Reading a Nanobody Interface Mutation by Mutation

The target is a MarR family protein from the archaeon Haladaptatus, and the sequence used here may be only one domain of it. Proteins of this family are typically transcription regulators that bind DNA.

Target sequence: MHTERDDSESLPEARLHIEEGTNGRRAMAFLAANDGHAFTRSEIRDGTGISDGSIGSVLTRLADDGLLEHRGQYWTLSVEKMDEIDSEALLAELREEWNEGW

The binder is a nanobody, numbered sequentially along its chain rather than by an antibody scheme.

Starting nanobody: DVQLVESGGGLVNPGGSLRLSCAASGRTSNVLRYGWFRQAPGKEREFVVAINALNFTMDAVSLEGRFTISRDNAKNTVYLQINSLRPEDTAVYYCASLLYDDDSDSDDPSHYSYWGQGTLVTVSS

Computed backbone of the complex, before any changes:
Amino acid sequence: MHTERDDSESLPEARLHIEEGTNGRRAMAFLAANDGHAFTRSEIRDGTGISDGSIGSVLTRLADDGLLEHRGQYWTLSVEKMDEIDSEALLAELREEWNEGW
Amino acid sequence: DVQLVESGGGLVNPGGSLRLSCAASGRTSNVLRYGWFRQAPGKEREFVVAINALNFTMDAVSLEGRFTISRDNAKNTVYLQINSLRPEDTAVYYCASLLYDDDSDSDDPSHYSYWGQGTLVTVSS
């Protein structure tokens, strides 16, 4: 088996940028730090501290933009979208921010 | 029903900078995402940058961070800042929008519903 991990097969075409100190960034950071898990709206609200009045619109707008998947009552980062874009450095930054005590 | 009007194009020298504007009118409160695209002669329209309702932005990696989108909601205007201009940046630049009640797919021009007329940027060689 000789599949090279060359840049052409996995090069993302676009990069995502998120402003610090926003609810959207908090939601992304929570999900990035808990990658591979799906959470309810209430679990994300409780984990992030985003207000009950804001959490619904934040999650819906992220899903509308293709960054989250919403299945039943559960939300996850879109694995497909994160693989399509140049997200590695951003996700690492978000995980670090989360681990520092958000 | 969103109308988009670009302005600010023109002839510029290599290495220069230029800011394009996109004035939006109509149902602007329903806009999910604004994007800038460009089309050089004989080429397909390509993605440049986008901004969503949460001010998340995306830029094409091939453009090496030289292109920045921003917006001013009070003026209903979206901006494209182009730095370190190169002759290959010569193209017609288009502003586009997608409304909430439509598709969620992001960087494909076929997934934007409303388009401006375009503004020409020419970088002298």

All structures and outcomes here are computed, not measured: each reported effect rests on an interface score from a structure prediction model. Whether any of these nanobodies really binds is unknown.

The site on the target mixes several surfaces. Strand residues A14 to H17 form one edge. L16, I18, M28, L62 and L67 offer greasy surface, together with G24. Around them sit charges: R15, R61 and K81 are basic, while E13, D64, D65 and E84 are acidic. In the starting nanobody, which is the first baseline, CDR2 does much of the work. F56 fills the greasy area, L54 lies on R61 and L62, and T57 and D59 pair with the strand through their backbones. R33 in CDR1 forms a salt bridge with D65, and Y100 in CDR3 contacts R61.

The first mutant carries F56R and D59N, both in CDR2. Predicted affinity falls sharply, and the baseline stays. In the baseline, F56 packs against target L16, I18, G24, M28, L62 and L67, while D59 makes a salt bridge with target R15 and a hydrogen bond to H17. The mutant has no reliable modelled placement, so its new contacts cannot be read. A likely reason is that arginine puts a charge where the target is greasy, while asparagine gives up the charge that pairs with R15. The two effects cannot be separated.

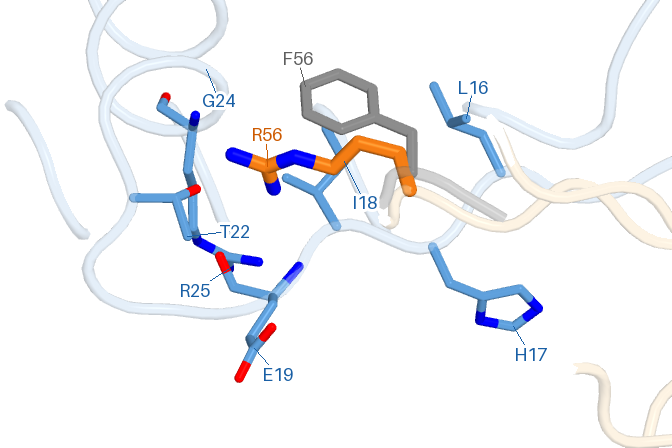
F56R, laid onto the earlier design's pose, near target L16, I18 and R25; the old side chain is gray, the new one orange and the target blue. In every panel, a dashed line is a polar contact in that particular model; the text goes by what most predictions agree on, which may be fewer bonds.

The next mutant combines F56Y with S106W in CDR3. By the score it is level with the baseline, which is kept. Y56 still packs on target I18, G24 and L62, and it adds hydrogen bonds to T22 and to the backbone of R25, but it no longer packs on L16, M28 or L67. S106 has no steady contact before; W106 packs on D65 and bonds to its backbone. Nearby, D105 gains a salt bridge with K81 and D103 a backbone pairing with D64. Perhaps the gains and losses offset each other.

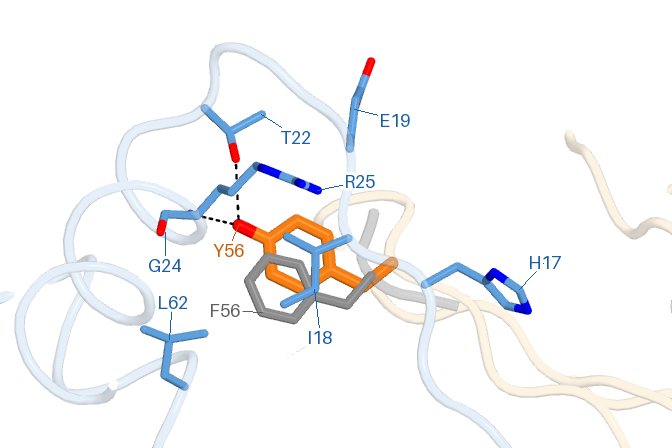
F56Y beside target I18, T22, G24, R25 and L62.

F56L and Y100G come next, in CDR2 and CDR3. This mutant is far inferior by the score, and the baseline remains. Leucine is still greasy but lacks the aromatic ring that covers the target's L16, M28 and L62. Glycine has no side chain to replace the tyrosine that packs on and hydrogen-bonds to R61. Lost contact area is a plausible reason, though the model gives no dependable pose to confirm it, and the pair hides which mutation matters more.

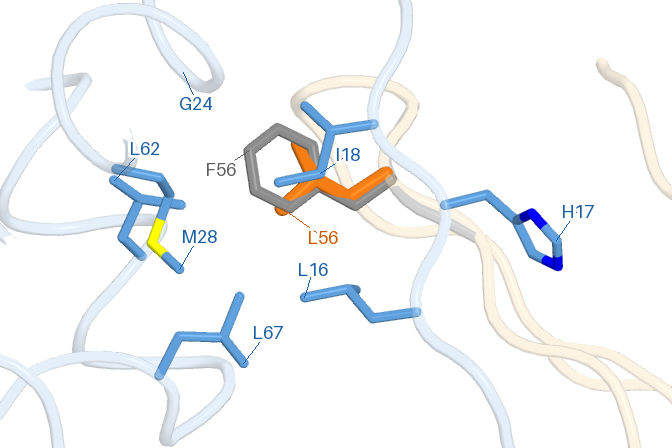
F56L facing target L16, I18, M28, L62 and L67.

F56Y returns in another mutant, this time with D59E. It is predicted to bind much worse, so the baseline does not move. Glutamate keeps the negative charge that D59 offers to target R15, but its side chain is longer. Since F56Y beside S106W holds level, suspicion leans toward D59E: a longer acid may not fit where the shorter one does. That remains a guess, because S106W might have compensated for F56Y, and no trustworthy pose shows the new contacts.

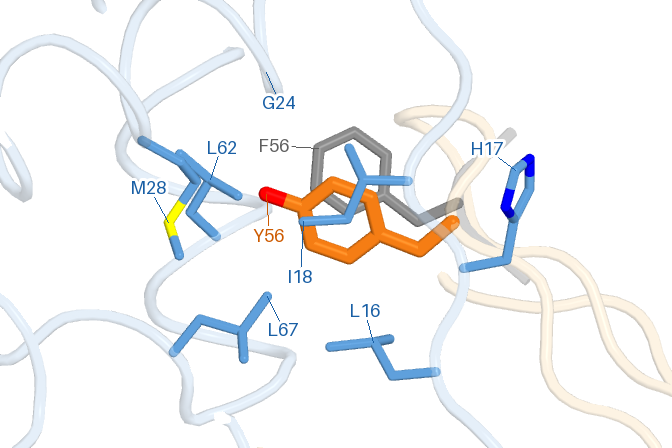
F56Y among target L16, I18, G24, M28 and L62.

The following mutant has L54H and T57F, both in CDR2. It comes out far behind in the prediction, leaving the baseline in place. L54 packs on target R61 and L62, and histidine is a more polar replacement. T57 meets H17 through a backbone-to-backbone hydrogen bond, and phenylalanine brings much more bulk to that spot. Either change could be disruptive, but the modelled placement is too uncertain to tell.

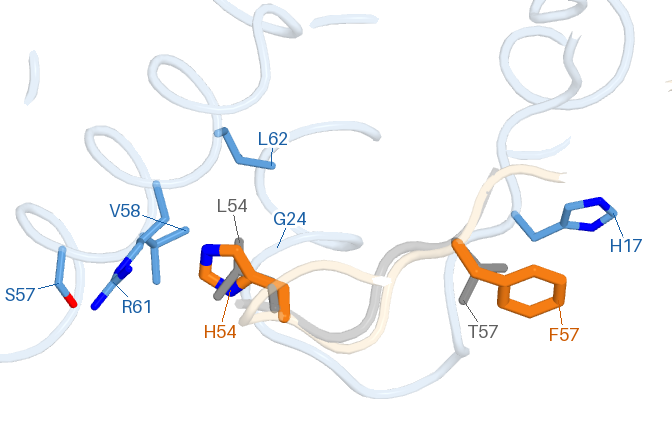
L54H and T57F near target H17, V58, R61 and L62.

R33W in CDR1 and S104N in CDR3 make up the next mutant. Predicted affinity falls, and the baseline is retained. R33 loses its salt bridge with target D65; W33 only grazes L16 and D65. N104, by contrast, gains contacts: its side chain bonds to the backbone of D64 and D65, and its own backbone bonds to K81. F56 meanwhile stops packing on M28. The lost charge pair is a reasonable explanation, since tryptophan cannot replace it, and the new bonds do not make up the difference.

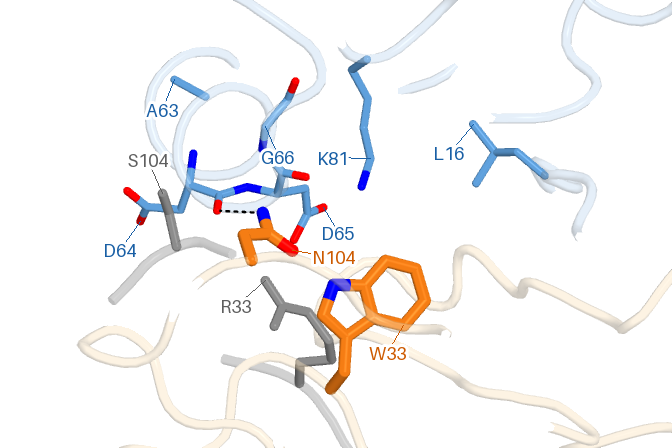
R33W and S104N beside target L16, D64, D65 and K81.

Next are T57S in CDR2 and H111P in CDR3. The pair is predicted to be harmful, though not drastically, and the baseline stands. S57 keeps the backbone bond to target H17, and position 111 has no steady target contact before or after. The contacts therefore do not explain the drop. Serine is slightly smaller than threonine and proline stiffens a chain, but neither effect is visible at the interface.

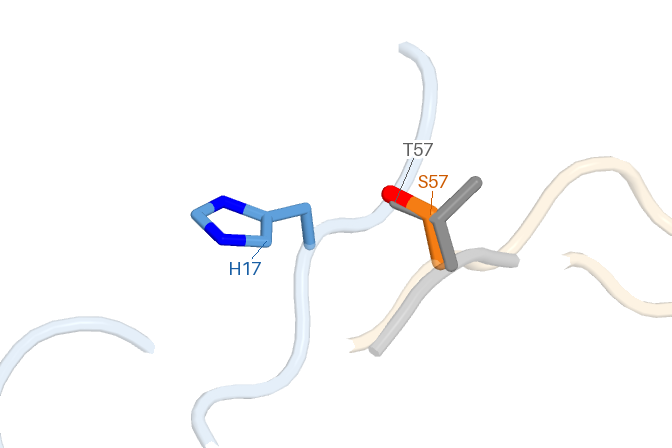
T57S beside target H17.

L54N and N55A, neighbors in CDR2, are tested together. The mutant is far inferior by the score, and the baseline carries on. L54 packs on target R61 and L62, whereas N55 makes only slight contact with H17. Asparagine is polar and smaller than leucine, so it probably suits L62 poorly. No clear pose emerges for the mutant, and N55A could contribute too.

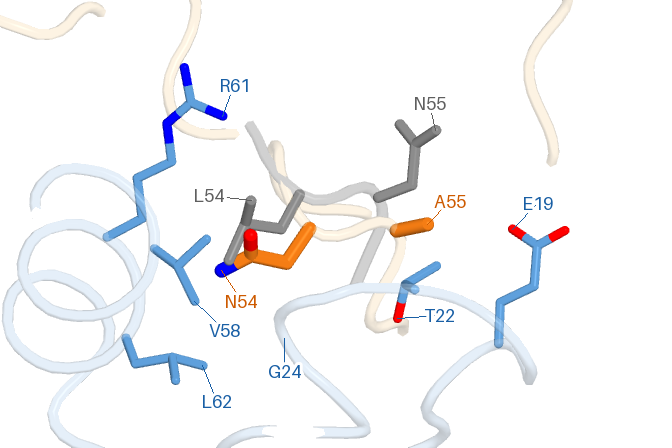
L54N and N55A near target V58, R61 and L62.

The next mutant joins A53G to T57S, again in CDR2. It is predicted to bind worse, and the baseline is unchanged. G53 grazes target R61 just as A53 does, and S57 preserves the backbone bond to H17. D59 even gains packing on H17, and Y100 on D64. Nothing in these contacts accounts for the decline. T57S has now appeared in two losing pairs, which is suggestive, but glycine's extra flexibility is another possible cause.

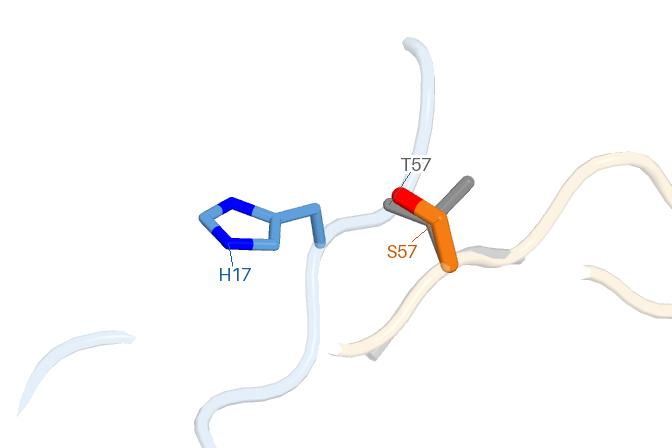
T57S against target H17.

A53S in CDR2 and D107W in CDR3 form the next mutant. It comes out ahead in the prediction and becomes the new baseline. S53 still only brushes target R61. The larger visible change is at position 107, where the aspartate sits near E13, a residue of the same charge. W107 instead packs on P12, A14, E84 and I85, and D105 gains a salt bridge with K81. Replacing a repelling charge with a broad aromatic surface is a likely reason, although A53S has not been tested apart from it.

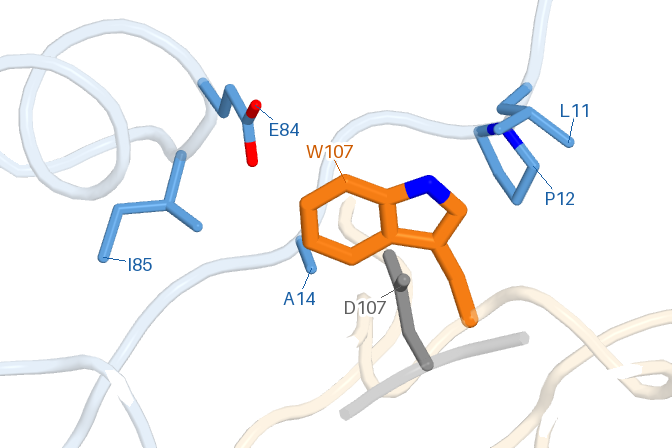
D107W beside target P12, A14, E84 and I85.

M58S in CDR2 and D101E in CDR3 are then added to that baseline. Predicted affinity falls steeply, and neither is kept. M58 packs on target A14, R15, L16 and I85; S58 merely skims R15, L16 and H17. E101 packs on D64 but brings two negative charges close together. Losing methionine's greasy bulk is probably costly, with the repulsion at D64 a possible second factor.

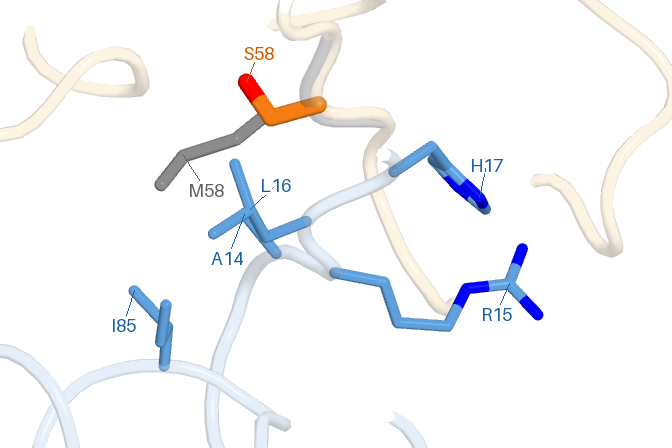
M58S near target A14, R15, L16 and I85.

L54A and D103S follow, in CDR2 and CDR3. The mutant is much worse by the score, so the baseline holds. Alanine remains nonpolar but is far smaller than the leucine that covers target R61 and L62. D103 has no steady target contact in the baseline. Lost bulk at 54 is thus the more readable explanation, yet the mutant's pose is unreliable and D103S cannot be cleared.

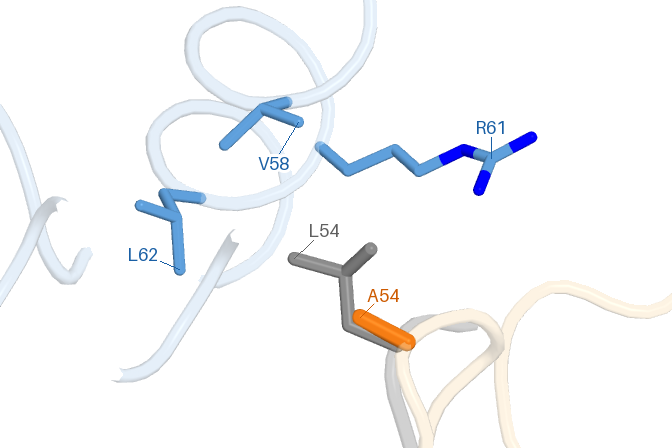
L54A facing target V58, R61 and L62.

Another mutant holds S53Y and M58D, both in CDR2. It is predicted to be very harmful, and the baseline persists. Tyrosine is a far larger side chain than the serine that lightly touches target R61. Aspartate replaces a greasy methionine with a charge beside A14, L16 and I85, which is a poor chemical match. That mismatch probably contributes, but with no firm placement the share of each mutation is unknown.

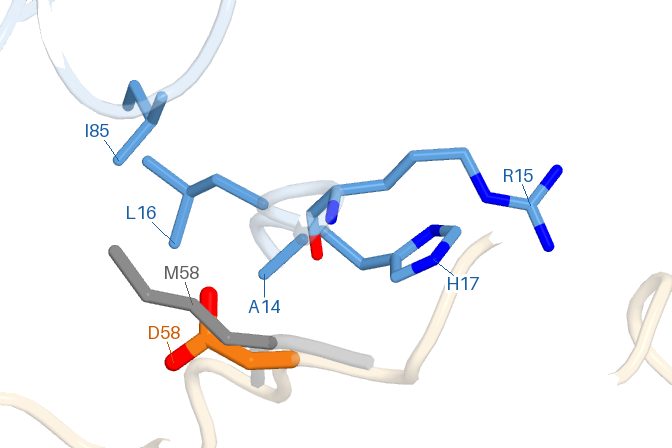
M58D beside target A14, R15, L16 and I85.

L32I in CDR1 is paired with S53A, which restores the original residue in CDR2. This mutant is superior by the score and becomes the baseline. I32 packs on target D64 as L32 does, while A53 now packs on R61 where S53 only brushed it. The improved contact at R61 may help, but isoleucine's different shape may also matter, and the pair does not separate them.

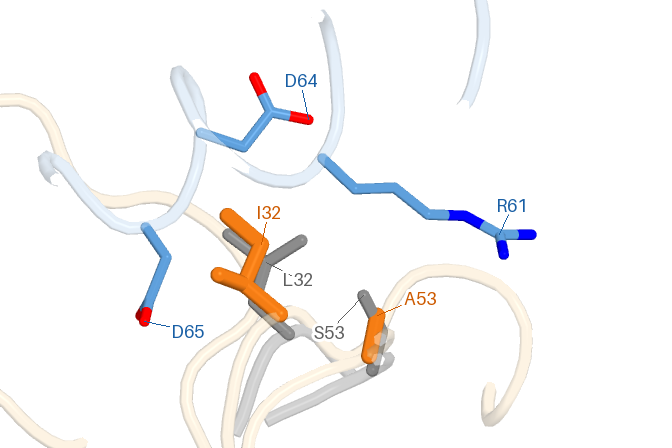
L32I and S53A near target R61, D64 and D65.

L54I and M58L are two conservative swaps in CDR2. Even so, the mutant comes out far behind in the prediction, and the baseline stays put. I54 still packs on target R61 and L62. L58 keeps R15, L16 and I85 and adds A14, while D101 gains packing on D64. The contacts offer no explanation for so large a fall. The greasy character is preserved, so side-chain shape may be what matters, at one position or both.

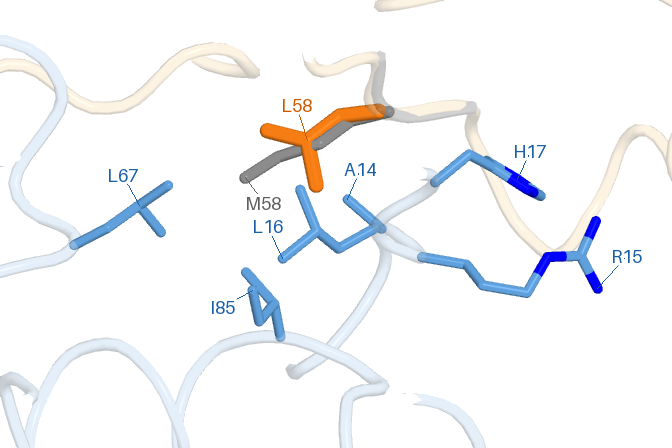
M58L among target A14, R15, L16 and I85.

A53D and D59R, also in CDR2, make up another mutant. Predicted affinity falls heavily, and the baseline is not replaced. D53 gains a salt bridge with target R61. R59 keeps the backbone pairing with R15 and packs on H17, but it loses the salt bridge with R15 and the hydrogen bond to H17. Placing arginine opposite arginine is the likely problem, and the new charge pair at R61 does not rescue the mutant.

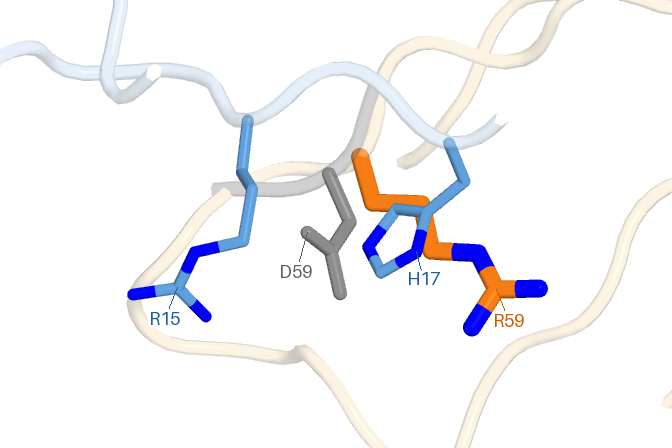
D59R beside target R15 and H17.

The best design overall is therefore the mutant with L32I and S53A, built on the one that introduced D107W. Because position 53 is back to alanine, it differs from the starting nanobody only by L32I and D107W, and it is predicted to bind far better, with moderate confidence in the modelled interface.

Final nanobody: DVQLVESGGGLVNPGGSLRLSCAASGRTSNVIRYGWFRQAPGKEREFVVAINALNFTMDAVSLEGRFTISRDNAKNTVYLQINSLRPEDTAVYYCASLLYDDDSDSWDPSHYSYWGQGTLVTVSS

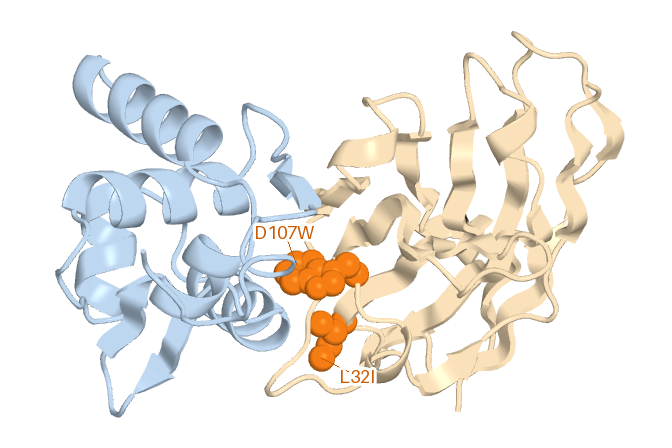
The whole final complex, with the target pale blue, the binder pale orange and the changed side chains as orange spheres.

What the predictions favor is a CDR2 that combines greasy side chains with one well-placed acid. Position 56 needs a large aromatic for the surface around target L16, M28 and L62: phenylalanine is kept, tyrosine holds level in one pairing, and arginine and leucine appear only in heavy losses. Position 54 favors leucine over R61 and L62, since histidine, asparagine, alanine and isoleucine all sit in strongly losing pairs. Position 58 favors methionine; serine, aspartate and even leucine fare badly in combination. Position 59 favors aspartate opposite R15, with asparagine, glutamate and arginine all in heavy losses. Threonine at 57 and a small alanine at 53 look safest, though the evidence there is less direct.

Outside CDR2, arginine at 33 suits acidic D65, and tryptophan at 107 suits the patch of A14, E84 and I85 better than an acid near E13. Isoleucine at 32 belongs to the best design, but its own share is unproven. The things to avoid are charges against the greasy surface, like charges facing each other, and trimming the large side chains. Extra contacts alone are no guarantee of a better prediction. As nearly every mutation was tested in a pair, these lessons are leads for single-mutation tests, not settled rules.